User: The target is an N-acetyltransferase from Neptunomonas.

Target sequence: MLASSRLILRTATAEDAPFIYQLYNEPSFKEHIADKNIHSLDAAKQYLCDGPFAKAAGLGLFVVETKADSKAIGVCGLIQRDELPRPDLGYALLPDAWGCGYAFEAAKCVIDSANDSEILAICRPSNTKSAAVLTRLGFKVLRPITVANVTNDLYSLGTD

Starting minibinder: GPGAASPGGPSLEERRRRFRRDLRTVAREYRARGASSRRERRRQRRAVRREAAELYANYFEEDPDFVMTPEEAAETRREAEELLAEVLAELQ

Predicted complex (target, then binder):
Amino acid sequence: MLASSRLILRTATAEDAPFIYQLYNEPSFKEHIADKNIHSLDAAKQYLCDGPFAKAAGLGLFVVETKADSKAIGVCGLIQRDELPRPDLGYALLPDAWGCGYAFEAAKCVIDSANDSEILAICRPSNTKSAAVLTRLGFKVLRPITVANVTNDLYSLGTD
Amino acid sequence: GPGAASPGGPSLEERRRRFRRDLRTVAREYRARGASSRRERRRQRRAVRREAAELYANYFEEDPDFVMTPEEAAETRREAEELLAEVLAELQ
């Protein structure tokens, strides 16, 4: 479990299936990130078991909650993809949580807890909100990269 | 990694409400820690001001798709400054 001034980042459980179902079916998530084909609560439960969710400290996505009302608002963590030589920062928030600095705050918690000397990130060029978060965190653009047939900008953060 | 972008973020009124809630929470947490000296009280007030500025930026200035009119921005700034003064007075 990680914590910031306004957030708690916790491991997911099967009880998060309704939240994961909601988040991964948001039109903005599908448009800007990916369609994971999570078409039922049972599929969401399976994805919580098989997907890139953290089991303890270290790699994987945490559920992001606000401290104020213990409301799950998104996911954030480090993912190791086959296409990349280092873990990459991933996050997604429900629309009601955008524009409040939560993505920056959650991502900073993850970065500050990491042992990696370099952290990567990928972001579609059209996703200006995510690009702004990455820039504020200190990431630098390296080059374009194709992941799952989608062109992204590849970002890098040295954590010396 | 996935990022979220949309013009559908929280309304100005919802952002103002969350700002007030969070600033009061920050101030309450500093009050609960206590302060035993003038130097420590001064340090707390500086920390609360710093966190208020961060909260303000987070709710009103960081989203490139969220724009306030000059009148809305002035009102939002004034209300934020009034609340900050209130919570700082409670720390003395």

Advisor: Every structure and outcome here is a computational prediction, not an assay result.

User: The first candidate changes the binder by Pro64Glu/Leu83Val. Loop residue Pro64 grazes target Lys129, while Leu83 in helix 3 has no stable target contact. What happens?

Advisor: The calculation favors the pair, which becomes the template. Neither new side chain holds on to the target, and binder Asp22 loses its salt bridge to target Arg6, so the contacts don't explain the gain.

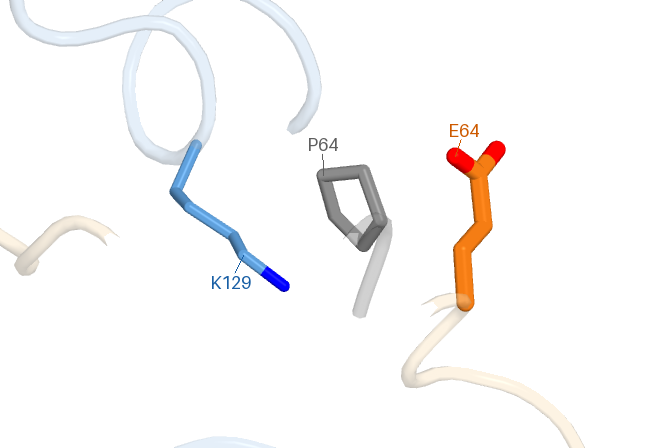
Pro64Glu near target Lys129, with the old side chain gray, the new one orange and target residues blue. The close-ups each come from a single predicted structure, whose polar contacts are dashed; some don't hold up in repeat predictions, and the text doesn't count them.

User: What about Arg18Met? In helix 1, Arg18 forms a salt bridge and a backbone hydrogen bond with target Asp96.

Advisor: It is computed to be unfavorable, so the template stays. Methionine rests against target Cys100, which apparently doesn't repay the lost polar bonds in this setting.

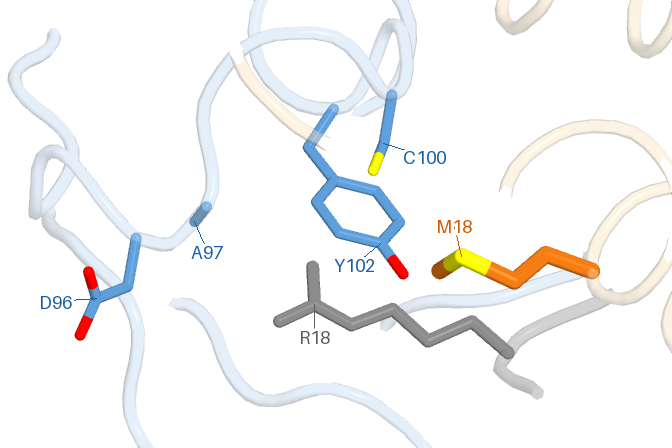
Arg18Met with target Asp96, Cys100 and Tyr102.

User: And Thr25Arg/Ala57Val? Thr25 in helix 1 brushes target Ala68, and Ala57 in helix 2 makes no lasting target contact.

Advisor: This is predicted to be advantageous and becomes the template. Arg25 hydrogen-bonds to the target's Ser5 backbone and lies against Lys67 and Ala68. Its reach may outweigh the like charge of Lys67, though Val57, still without contacts, could also contribute.

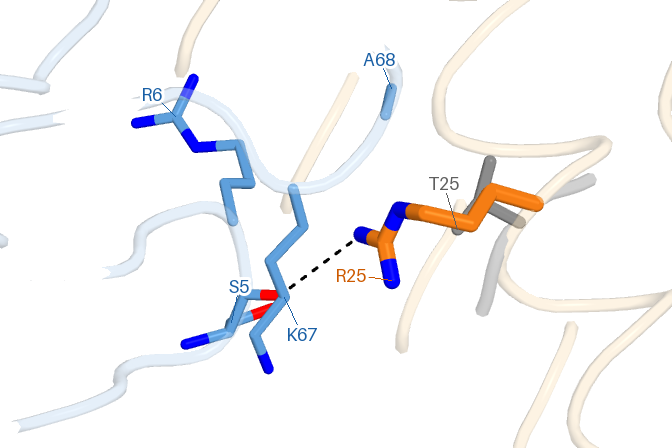
Thr25Arg with target Ser5, Lys67 and Ala68.

User: Binder loop residue Pro10 sits against target Cys100. How does Pro10Ser fare?

Advisor: The calculation disfavors it. Serine only skims target Asp96, Trp98 and Cys100, probably lacking the nonpolar surface and rigidity of the proline ring.

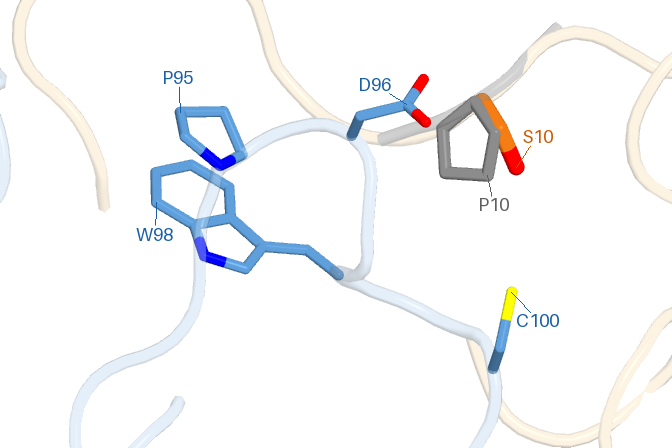
Pro10Ser with target Asp96, Trp98 and Cys100.

User: Take Ser6Ile/Asn58Tyr. Binder Ser6 is in a loop with no stable target contact, and Asn58 in helix 2 leans on target Arg6.

Advisor: The pair is predicted to be severely damaging, and no reliable binding arrangement emerges. Tyrosine might crowd the space by target Arg6, but either replacement could be responsible.

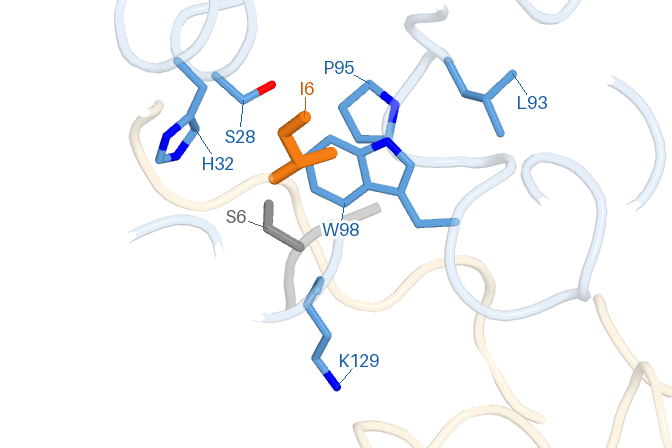
Ser6Ile laid onto the template's pose, near target Pro95, Trp98 and Lys129.

User: What of Ala4Trp/Asn58Glu? Binder loop residue Ala4 has no lasting target contact, and Asn58 still meets target Arg6.

Advisor: It is strongly disfavored, and the binder cannot be placed with confidence. Glutamate could in principle pair with target Arg6, but the acidic Glu105 is also nearby. The bulky tryptophan is another possible cause.

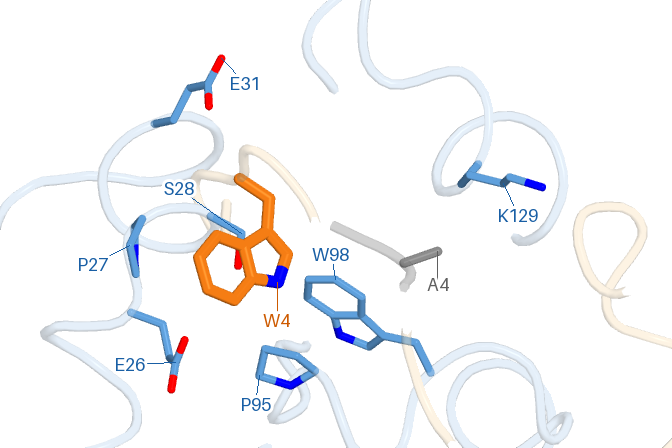
Ala4Trp laid onto the template's pose, near target Pro27, Pro95 and Trp98.

User: Consider Asp22Asn/Leu55Lys. Asp22 in helix 1 lightly touches target Arg6 and Ala68, while Leu55 in helix 2 nestles against that arginine.

Advisor: This is computed to be highly unfavorable, leaving the binder's position uncertain. Removing a negative charge and adding a positive one beside target Arg6 plausibly creates repulsion.

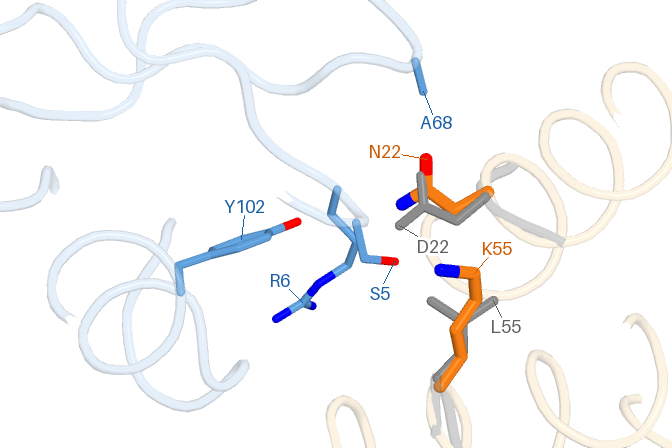
Asp22Asn/Leu55Lys laid onto the template's pose, with target Ser5, Arg6 and Ala68.

User: Arg15 in helix 1 hydrogen-bonds to the backbone of target Gly99. What does Arg15Ser do?

Advisor: On its own, it is predicted to be very damaging, with no dependable model of the complex. Serine is presumably too short to reach that backbone, suggesting that the arginine is an anchor.

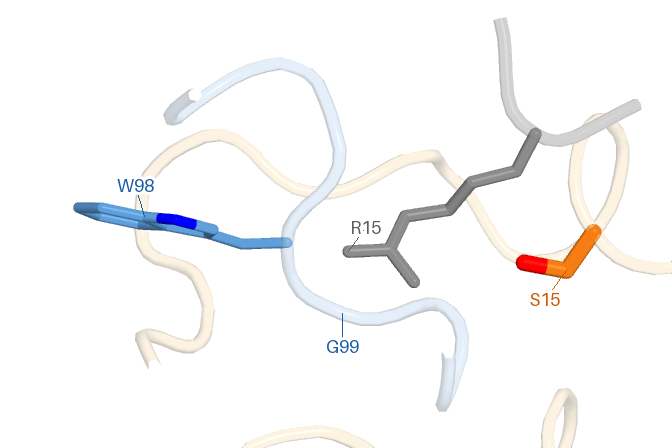
Arg15Ser with target Trp98 and Gly99.

User: How does Arg18Met fare now that the template carries Thr25Arg/Ala57Val? Arg18 still has its salt bridge and hydrogen bond to target Asp96.

Advisor: Here the calculation favors it, and it joins the template. Met18 only brushes target Cys100 and Tyr102, but binder Glu29 gains a salt bridge to target Lys67, whose like-charge encounter with binder Arg25 disappears. Binder Asn58 and Glu62 also engage target Arg136. Releasing Asp96 may let the binder settle differently, which seems to pay only with the intervening replacements present.

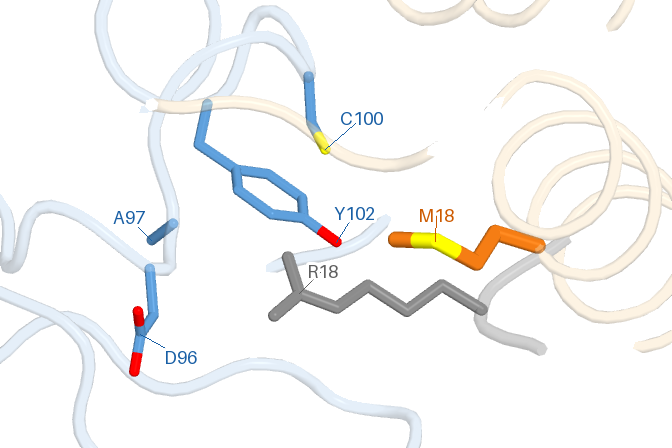
Arg18Met with target Asp96, Cys100 and Tyr102.

User: And Pro10Trp/Asn58Gln? Pro10 rests on target Cys100, while Asn58 now touches target Arg6 and Gly101 and hydrogen-bonds to Arg136.

Advisor: The pair is heavily disfavored. Trp10 lies against target Asp96 and Ala97, with a backbone hydrogen bond to Asp96, and Gln58 bonds to target Arg6 instead of Arg136. The binder shifts and loses the Glu29 salt bridge, so the new contacts seem to come at the expense of the overall fit.

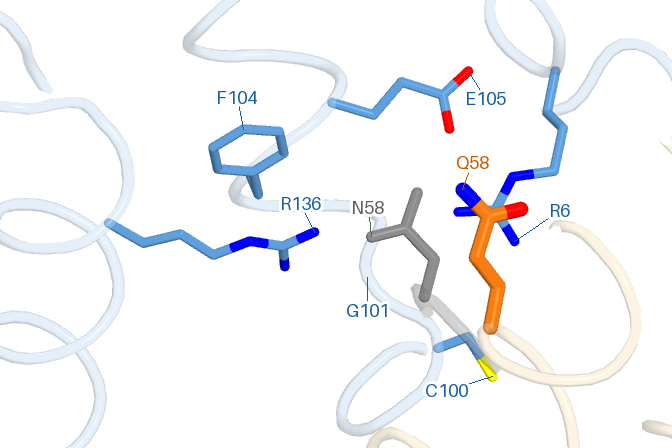
Asn58Gln with target Arg6, Gly101 and Arg136.

User: What about Arg25His/Glu62Asp? Arg25 bonds to the target's Ser5 backbone and flanks Lys67, and Glu62 in helix 2 lies against target Gly101 and Arg136.

Advisor: The computed effect is very unfavorable. His25 hardly reaches Ser5, and Asp62 forms a salt bridge with Arg136 but gives up the packing. Both side chains are shorter, and the lost reach probably costs more than the bridge returns.

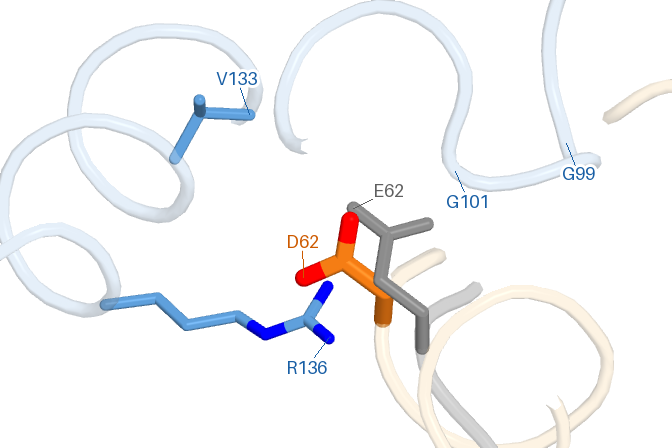
Glu62Asp with target Gly101 and Arg136.

User: Take Glu51Asp/Asn58Gln. Glu51 in helix 2 grazes target Ser5, and Asn58 spans target Arg6, Gly101 and Arg136.

Advisor: This is predicted to be damaging. Asp51 has no stable contact, and Gln58 again bonds to Arg6 rather than Arg136. As before, binder Glu29 and Glu62 lose their hold on target Lys67 and Arg136, respectively. The recurrence points to glutamine's extra length, though it is never tested alone.

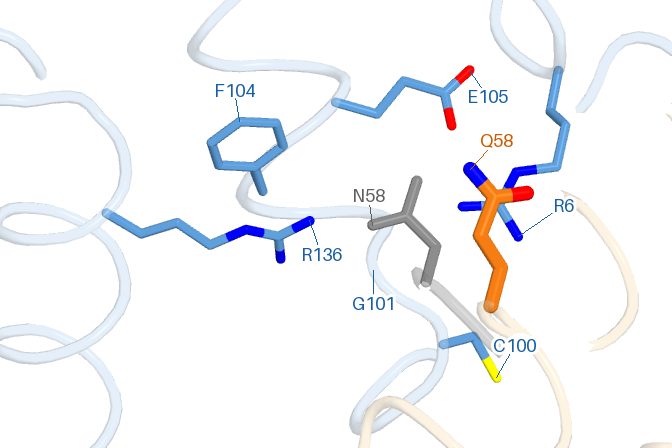
Asn58Gln with target Arg6, Gly101 and Arg136.

User: Phe19 in helix 1 has no lasting target contact. Does Phe19Tyr matter?

Advisor: It is predicted to be tolerated, with essentially no change, and is not carried forward. Binder Val26 picks up contact with target Ser5, but Tyr19 stays off the interface, which likely makes its hydroxyl unimportant.

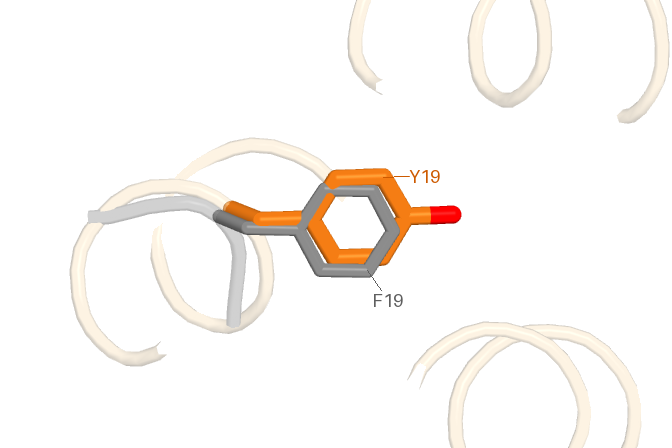
Phe19Tyr, with no target residue close enough to draw.

User: And Gly8Ala/Arg21Phe? Loop residue Gly8 skims target Pro95, and Arg21 in helix 1 rests against target Ala68.

Advisor: The calculation strongly disfavors them. Ala8 has no stable contact, Phe21 still meets Ala68, and binder Tyr59 loses its hydrogen bond to target Tyr102. An aromatic ring may suit this spot beside target Asp69 poorly, or the loop may need glycine's flexibility.

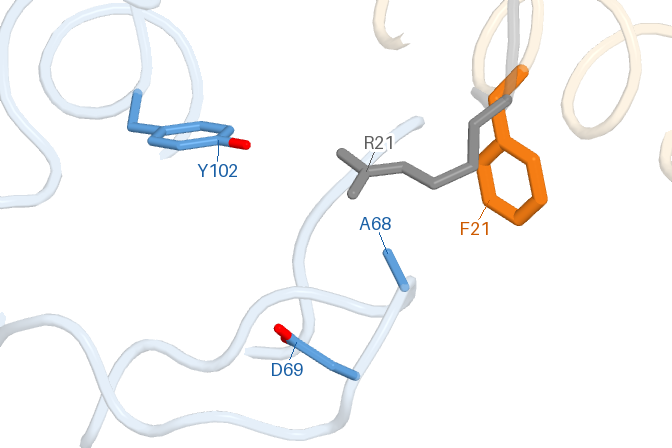
Arg21Phe with target Ala68, Asp69 and Tyr102.

User: What does Met18Arg/Glu62Gly do? Met18 lightly touches target Cys100 and Tyr102, and Glu62 contacts target Gly101 and Arg136.

Advisor: It is computed to be unfavorable. Arg18 regains its bonds to target Asp96, while Gly62 loses contact. The binder shifts, dropping the Glu29 salt bridge and Asn58's hydrogen bond to target Arg136. This looks like a reversal of the methionine's benefit, though glycine may also weaken the helix.

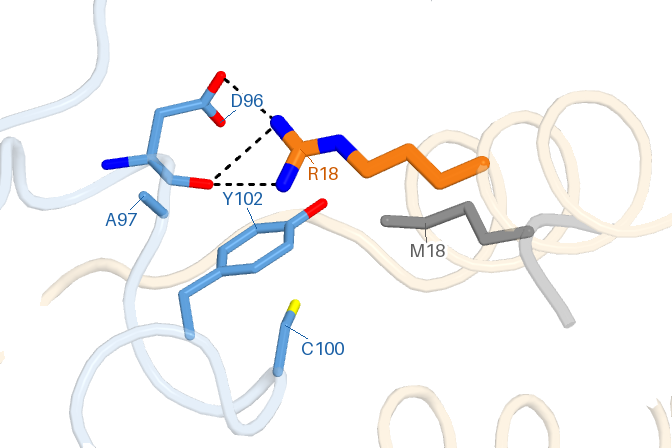
Met18Arg with target Asp96, Cys100 and Tyr102.

User: How about Arg21Ser/Asn58Asp? Arg21 touches target Ala68, and Asn58 bridges target Arg6, Gly101 and Arg136.

Advisor: The predicted damage is large. Ser21 still touches Ala68, and Asp58 forms a salt bridge with Arg6 but sits near target Glu105, another negative charge. The binder shifts, losing contacts to target Lys67 and Arg136. Repulsion may contribute, as may shortening residue 21.

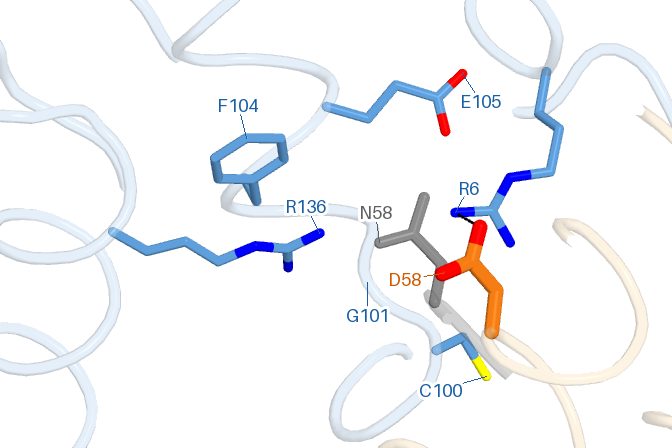
Asn58Asp with target Arg6, Glu105 and Arg136.

User: Which design comes out best, and what does this target want?

Advisor: The best carries Arg18Met/Thr25Arg/Ala57Val/Pro64Glu/Leu83Val. The calculation favors it far above the start and models its interface confidently.

Final sequence: GPGAASPGGPSLEERRRMFRRDLRRVAREYRARGASSRRERRRQRRAVRREAAELYVNYFEEDEDFVMTPEEAAETRREAEEVLAEVLAELQ

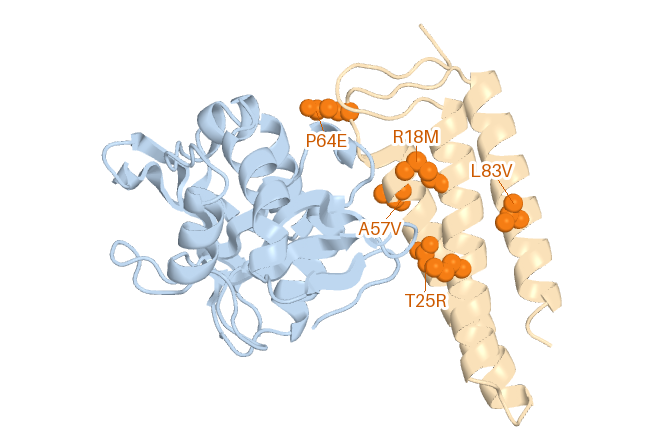
The final complex, with the target pale blue, the binder pale orange and side chains that differ from the start as orange spheres.

The predictions favor long arginines reaching the target's backbone, from binder position 15 to Gly99 and from 25 to Ser5, along with binder Pro10 against target Cys100. Binder Arg21 covers target Ala68, and acidic residues at 29 and 65 pair with target Lys67 and Lys129.

Target Arg6 is cradled by binder Asp22, Leu55, Asn58 and Tyr59, with the tyrosine also bonding to target Tyr102. A compact, neutral amide at 58 and a full-length glutamate at 62 appear best for target Gly101 and Arg136, although their replacements always come in pairs. Methionine at 18 is favored only once Arg25 and Val57 are present.

The predictions argue against shortening the anchoring arginines, adding positive charge beside target Arg6, or putting larger or acidic residues at 58. A new salt bridge is not enough if it costs the surrounding fit.